# A nanobody on a β-strand of HypA

A tyrosine on an exposed β-strand is the landmark of this site on HypA, a hydrogenase maturation factor from Candidatus Scatomorpha. The starting nanobody lays its CDR2 along that strand and wraps the tyrosine with neighbouring residues. All structures and binding effects described here come from prediction rather than experiment.

Target sequence: MHELSVVYPIVQMAARLARDNGIERVTCVRLAVGEIHDLVDEYVFKYYDRFSKGTPLEGSRLKMRRIPIVYRCSDCGNEMVFDHFSFAGAETACTACGSARTDMVSGRELQIEGIEYLAPNQSREEPAASEDEGGGPQ

Starting nanobody: DVQLQASGGGSVQAGGSLRLSCVASQNLDDFDSFGWYRQVPGSQRERVALISKTYTLYAGSVEGRFTISRDNAKNSIYLQMNNLKPEDSAVYYCRAEGSDDYWGQGTQVTVSS

The predicted pose of the binder on its target:
């Protein structure tokens, strides 16, 4: 499944980012996703939740920012914008000047943009943090 | 050698906004990431935001209200703080992270209810 091969590495990378930054509980992962990847939200969220179990990401939300496919004409600078539906079978020649010298300048993105997290419990020698603490700290 | 100069603190009413600035003495690309931390007396410094070349981190307590950004041309890191709450009152410090870590001086933020 296409979504499976995309989501698994993303979860592994996000979990590593969390651990490298001393984050024990992630609340949200923000993902930039280019439209070229043609990902179905339902399957992405399903695999995200499945792979997140037993990691700092368990129970976290995944927010995806969809990035349109954009071609830029090298000859006149015109930009042509697609989503994954309008890109399927589309010609990418410049709509302004007819040039075939166009390049995809966005739409390939697949990267973690950010993580939101809960501050760790106090790490002093005390027991687990109280359920009724008002914002936590020492 | 590396110097970080933080500024932009002040007093504001709840719901208000402030923008903190941190100017580095050298190119931002020499570092892996930059963070804004805050501290109230008697507590440890808490990271509230971090920016790398590719991603940002936010503490949940500031999510949607604070935005970290960088301007390489000005060697500057910013923290835009919106919808400020009294619990945001603290001394704020910027930090550069890489081979070594460097701290700026604090700048006081005070939010009145």
């Amino acid at each position: 499944m296409h979504e499976l091969s995309v989501v698994y590495p993303i979860v592994q990378m996000a979990a590593r980012l969390a651990r490298d930054n001393g984050i024990e509980r992630v609340t949200c992962v923000r993902l930039a996703v280019g439209e070229i990847h043609d990902l179905v939200d339902e399957y992405v969220f399903k695999y995200y939740d499945r792979f997140s179990k037993g990691t700092p990401l368990e129970g976290s939300r995944l927010k995806m920012r969809r990035i349109p496919i954009v071609y830029r004409c090298s000859d006149c600078g015109n930009e042509m914008v697609f989503d994954h539906f309008s890109f399927a079978g589309a010609e990418t020649a410049c709509t302004a000047c007819g040039s075939a010298r166009t390049d995809m300048v966005s739409g390939r993105e697949l990267q973690i943009e950010g993580i939101e997290y809960l501050a760790p419990n106090q790490s002093r020698e005390e027991p687990a943090a109280s359920e009724d603490e008002g914002g936590g700290p020492q | 050698d590396v110097q970080l100069q933080a500024s932009g603190g002040g007093s504001v009413q709840a719901g208000g906004s402030l923008r903190l600035s941190c100017v580095a003495s050298q190119n931002l690309d020499d570092f892996d990431s930059f963070g804004w931390y805050r501290q109230v007396p008697g507590s440890q410094r808490e990271r509230v935001a971090l920016i790398s070349k590719t991603y940002t981190l936010y503490a949940g307590s500031v999510e949607g209200r604070f935005t970290i950004s960088r301007d390489n041309a000005k060697n500057s890191i910013y923290l835009q703080m919106n919808n400020l709450k009294p619990e945001d009152s603290a001394v704020y410090y910027c930090r550069a992270e890489g081979s070594d870590d460097y701290w700026g001086q604090g700048t006081q933020v005070t939010v009145s209810s």

Numbering runs sequentially along each chain, without an antibody scheme. The landmark is target Y117, on the strand running from I112, with target L17 and N21 on an adjacent helix. Each trial is compared with the parent sequence, meaning the best design so far.

## CDR2 along the strand

Trial 1 combines Y55F and T56I. Binder Y55 rests on target L17 and E113, while T56 hydrogen-bonds to the backbone of target E113 and I115. The variant ranks far worse, and no reliable pose emerges. Each edit removes a hydroxyl, but their effects cannot be separated.

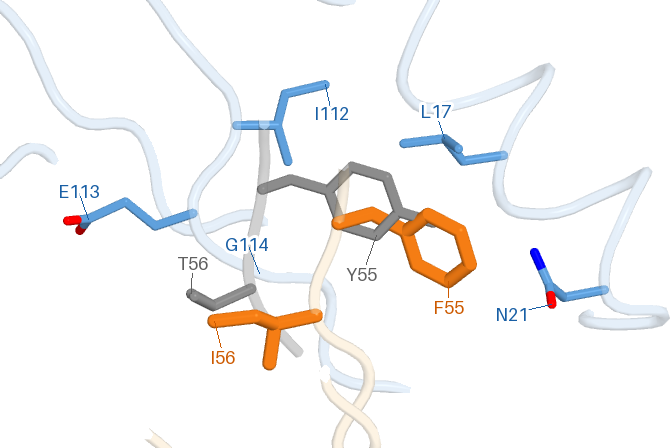
Y55F and T56I near target L17 and E113, with old side chains gray, new ones orange and target residues blue. Each close-up shows one of several predicted models, with close polar atoms joined by dashes; the text follows the consensus of the predictions, so the two can differ.

Trial 2 makes L57P, replacing a leucine nestled against target N21, I115 and Y117. The predicted effect is strongly negative. The binder has no convincing placement, probably because proline fills this space poorly and distorts the paired backbone on either side.

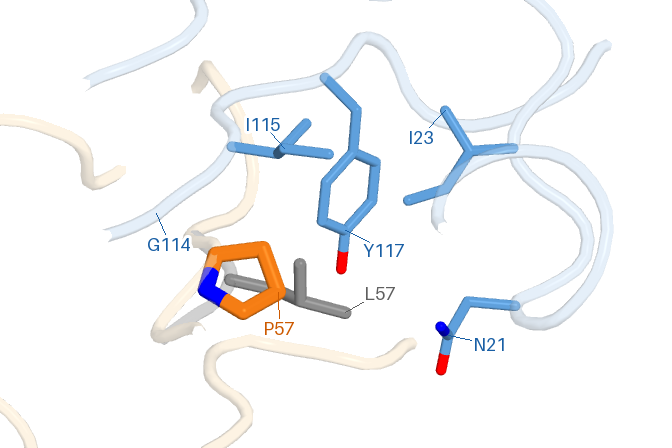
L57P beside target N21, I115 and Y117.

Trial 3 pairs L50A with Y58F. Binder L50 only grazes target N21, whereas Y58 forms backbone hydrogen bonds with target I115 and Y117. The pair ranks far worse and leaves the pose uncertain. Phenylalanine could make the same backbone bonds, so the contacts offer little explanation.

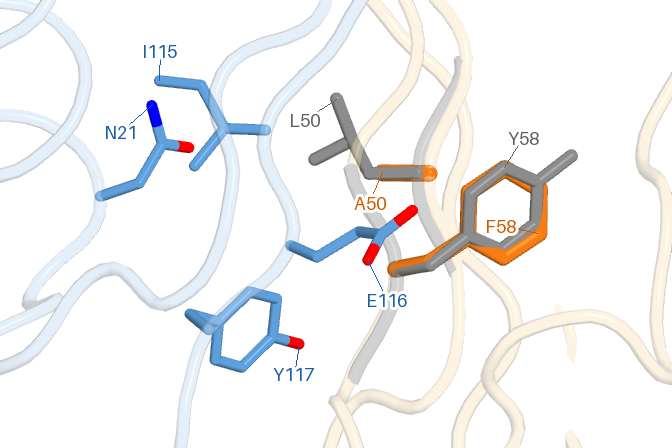
L50A and Y58F with target N21, I115 and Y117.

In trial 4, Y55P removes the ring on target L17 and E113, and Y58E changes a residue paired with target I115 and Y117. Together they have a large negative predicted effect, with no dependable pose. Proline may disturb the strand, or glutamate may be repelled by nearby target E116.

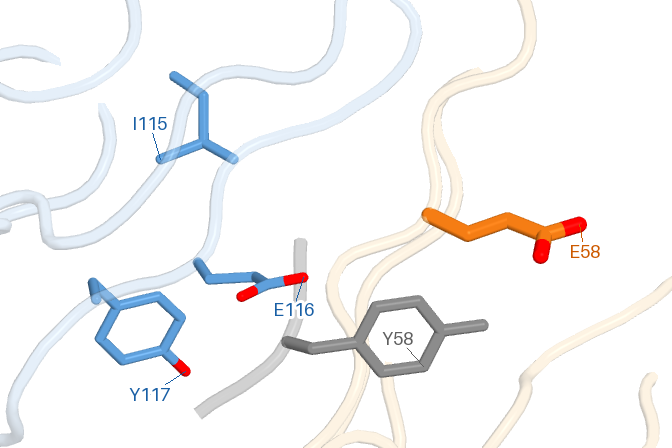
Y58E beside target I115, E116 and Y117.

## CDR1 and the flanks of CDR2

Trial 5 makes S33N in CDR1, where the serine has no lasting contact with the target. It ranks worse. The pose moves, yet the asparagine makes no steady contact either, so any cause is presumably indirect.

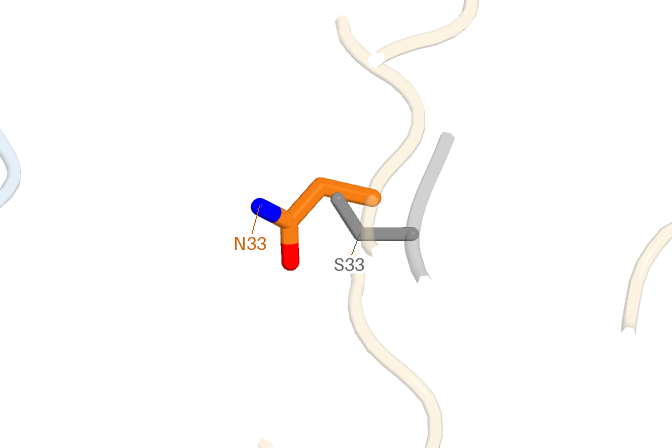
S33N, with no target residue close enough to draw.

Trial 6 introduces Y55D alone, at the tyrosine lying against target L17 and E113. The predicted effect is strongly negative, and the complex cannot be modelled with confidence. Aspartate likely gives up the ring's packing while bringing a negative charge close to E113.

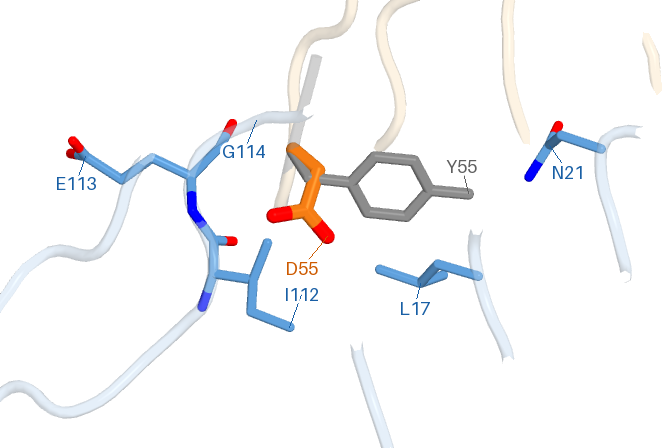
Y55D near target L17 and E113.

Trial 7 combines D30L, at a CDR1 position with no steady target contact, and A59R, at an alanine touching target Y117. This design ranks better and becomes the parent sequence. In the shifted pose, R59 reaches both Y117 and A119 of the target, and binder E63 gains a salt bridge to target K63. Binder L30 stays clear of the interface. The arginine's longer reach may help, but this trial cannot assign the credit.

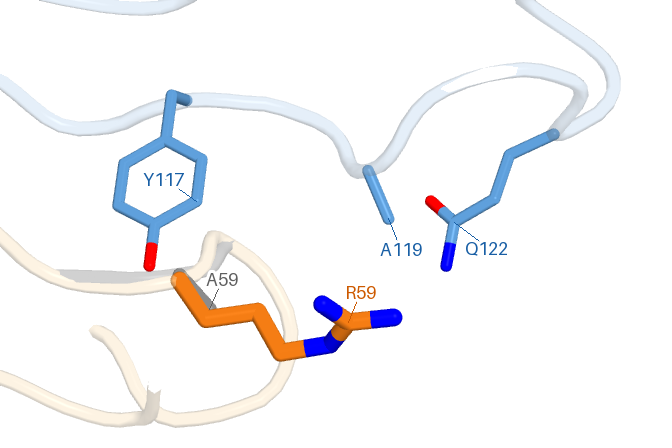
A59R with target Y117, A119 and Q122.

## CDR3

Trial 8 makes D101N, at an aspartate with no persistent target contact. The predicted effect is essentially neutral, and the parent sequence stays. The asparagine also finds no partner, though the pose shifts and binder Y55 loses touch with target E113. This charge appears to matter little.

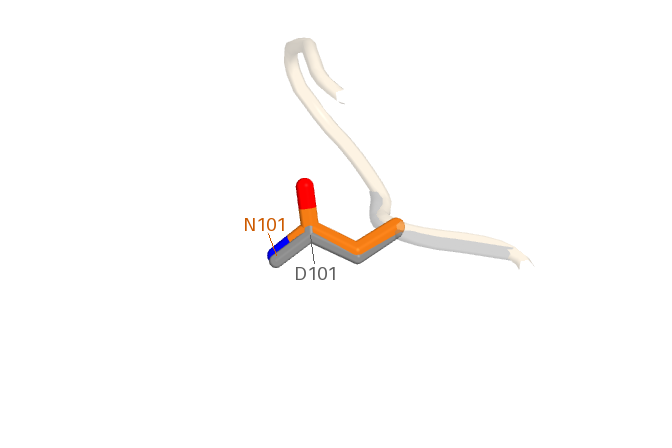
D101N, with no target residue within drawing range.

## Around target Y117

Trial 9 brings L57V and R59K. In the parent sequence, L57 contacts target N21, I23, I115 and Y117, and R59 lies on target Y117 and A119. Conservative as both edits are, the variant ranks far worse and has no credible pose. Valine may be too short for the space, although the lysine could also be responsible.

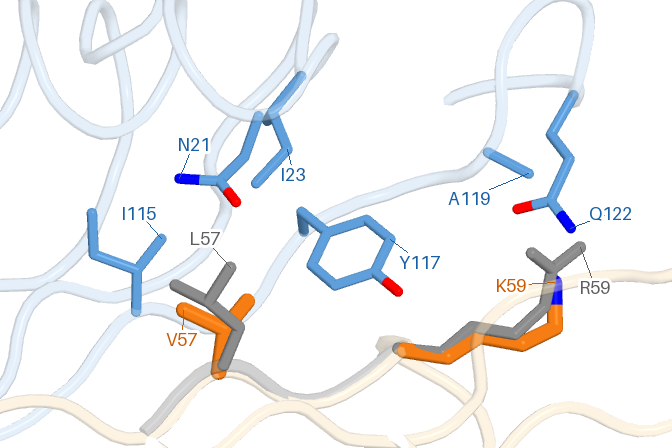
L57V and R59K among target N21, I23, I115, Y117 and A119.

Trial 10 joins Y55M, at the contact with target L17 and E113, to Y58W. Binder Y58 now leans on target R30 as well as pairing with I115 and Y117. The predicted effect is large and negative, and the binder's position is unresolved. Methionine lacks the flat ring and tryptophan adds bulk, either of which might spoil the fit.

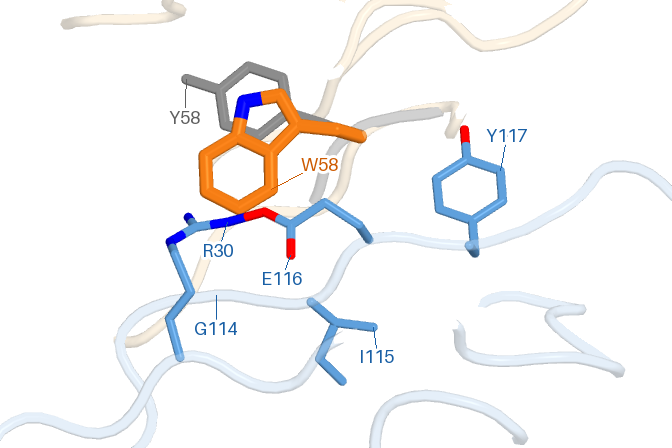
Y58W near target R30, I115 and Y117.

In trial 11, L50N replaces the leucine that skims target N21, and R59Y replaces the arginine on target Y117 and A119. The design ranks far worse. No trustworthy pose remains, perhaps because a rigid ring fits badly at 59 or because L50 supports the binder's own structure.

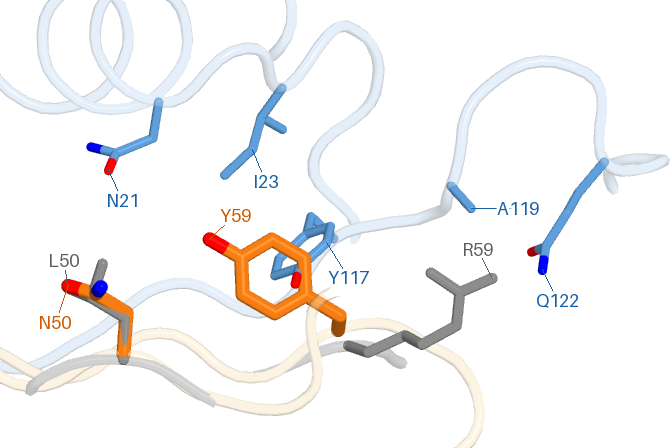
L50N and R59Y with target N21, Y117 and A119.

Trial 12 makes L57I, within the cluster of target N21, I23, I115 and Y117, and R59A, at the contact with target Y117 and A119. It ranks about level with the parent sequence, which is retained. The pose shifts, and I57 keeps the leucine's partners while adding target L17. Binder A59 touches only Y117, and the E63 salt bridge to target K63 disappears. Extra packing may offset these losses, or the arginine may contribute little.

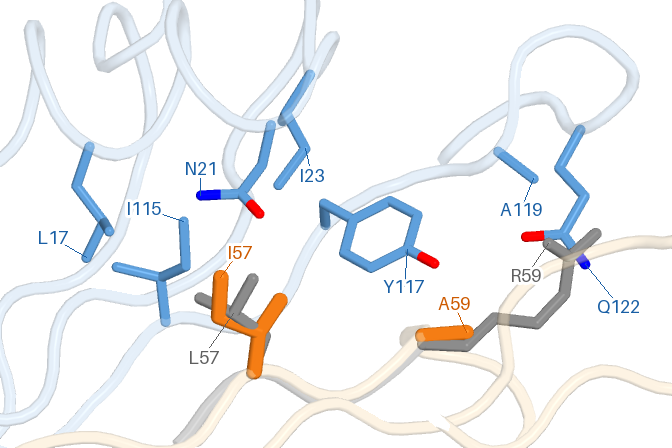
L57I and R59A among target L17, N21, I115, Y117 and A119.

Trial 13 tests R59W alone, again at the residue on target Y117 and A119. Here the predicted effect is strongly negative, without a well-defined pose. A site that accepts small alanine and flexible arginine probably lacks room for a broad ring, which would fit the tyrosine result too.

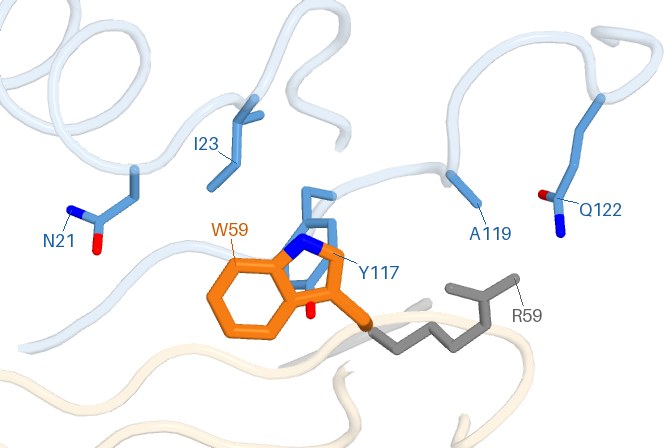
R59W beside target Y117 and A119.

## CDR1 and the centre of CDR2

Trial 14 repeats S33N, now alongside binder L30 and R59, with the serine still making no steady target contact. This time it ranks better, and the edit joins the parent sequence. Binder N33 has no stable partner, but the pose shifts, and T56 now hydrogen-bonds to target R30. The asparagine may act indirectly through loop shape, though the contacts do not explain why its effect reverses between backgrounds.

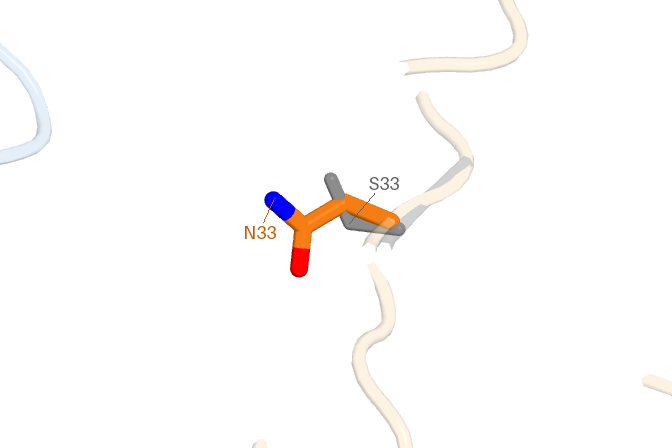
S33N, with no target residue near enough to show.

Trial 15 makes T56S. The threonine has hydrogen bonds to target R30 in addition to its backbone pairing with target E113 and I115. The variant ranks far worse. Serine keeps the pairing in a shifted pose but loses the bonds to R30. Since both residues carry a hydroxyl, threonine's methyl group probably helps hold the local geometry.

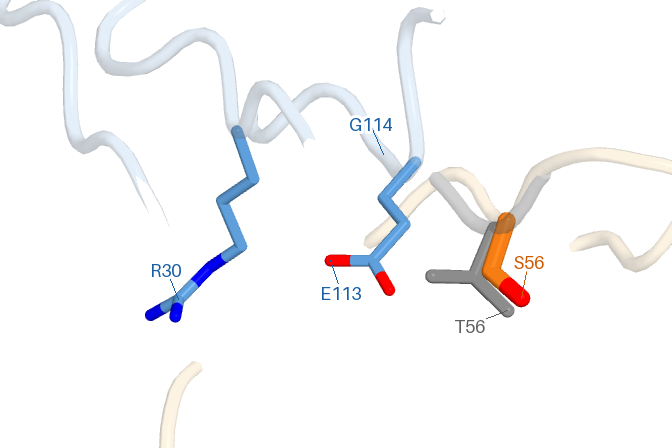
T56S with target R30, E113 and G114.

Trial 16 combines T56L, at the residue bonded to target R30, E113 and I115, with L57F, at the leucine against target N21, I115 and Y117. The predicted effect is heavily negative, and no placement is convincing. Loss of the hydroxyl at 56 and crowding at 57 are both plausible causes.

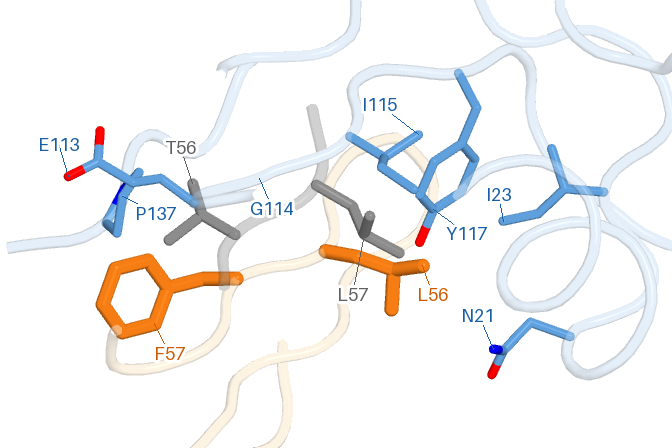
T56L and L57F near target N21, E113, I115 and Y117.

Trial 17 changes that same leucine on target N21, I115 and Y117 by itself, with L57R. It ranks far worse, again without a reliable pose. A long, charged side chain seems ill suited to this largely nonpolar space.

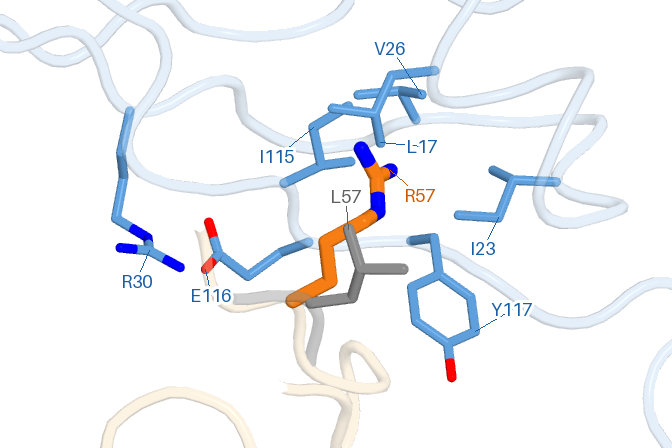
L57R near target L17, I23, I115 and Y117.

## The whole interface

The best design comes from trial 14 and carries D30L, S33N and A59R. It ranks far better than the start, and its predicted interface has moderate confidence.

Final nanobody: DVQLQASGGGSVQAGGSLRLSCVASQNLDLFDNFGWYRQVPGSQRERVALISKTYTLYRGSVEGRFTISRDNAKNSIYLQMNNLKPEDSAVYYCRAEGSDDYWGQGTQVTVSS

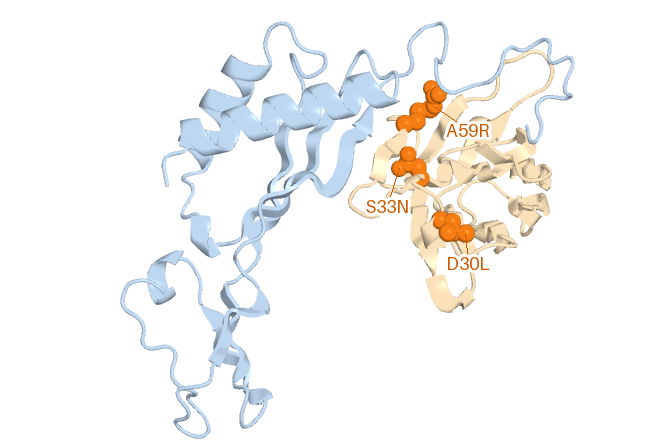
The final complex, with the target pale blue, the binder pale orange and the changed side chains as orange spheres.

The predictions favor a binder that extends the target's sheet, with the backbones of binder T56, Y58 and G60 pairing with target E113, I115 and Y117. Framework R47 adds hydrogen bonds to target N21 and Y117, and E63 rests on target E116 despite their like charges. Neither of those two binder residues is edited in the run.

Among side chains, the models prefer tyrosine at binder 55 against target L17 and E113, threonine at 56 beside target R30, and leucine or possibly isoleucine at 57 against target N21, I115 and Y117. Binder 59 accommodates arginine or alanine on target Y117. Keeping L50 and Y58 is prudent, although neither is ever changed alone. Binder L30 and N33 make no steady contact, and N33 is favored only in the later background.

The clearest things to avoid, by prediction, are aspartate at 55, serine at 56, proline or arginine at 57, and tryptophan at 59.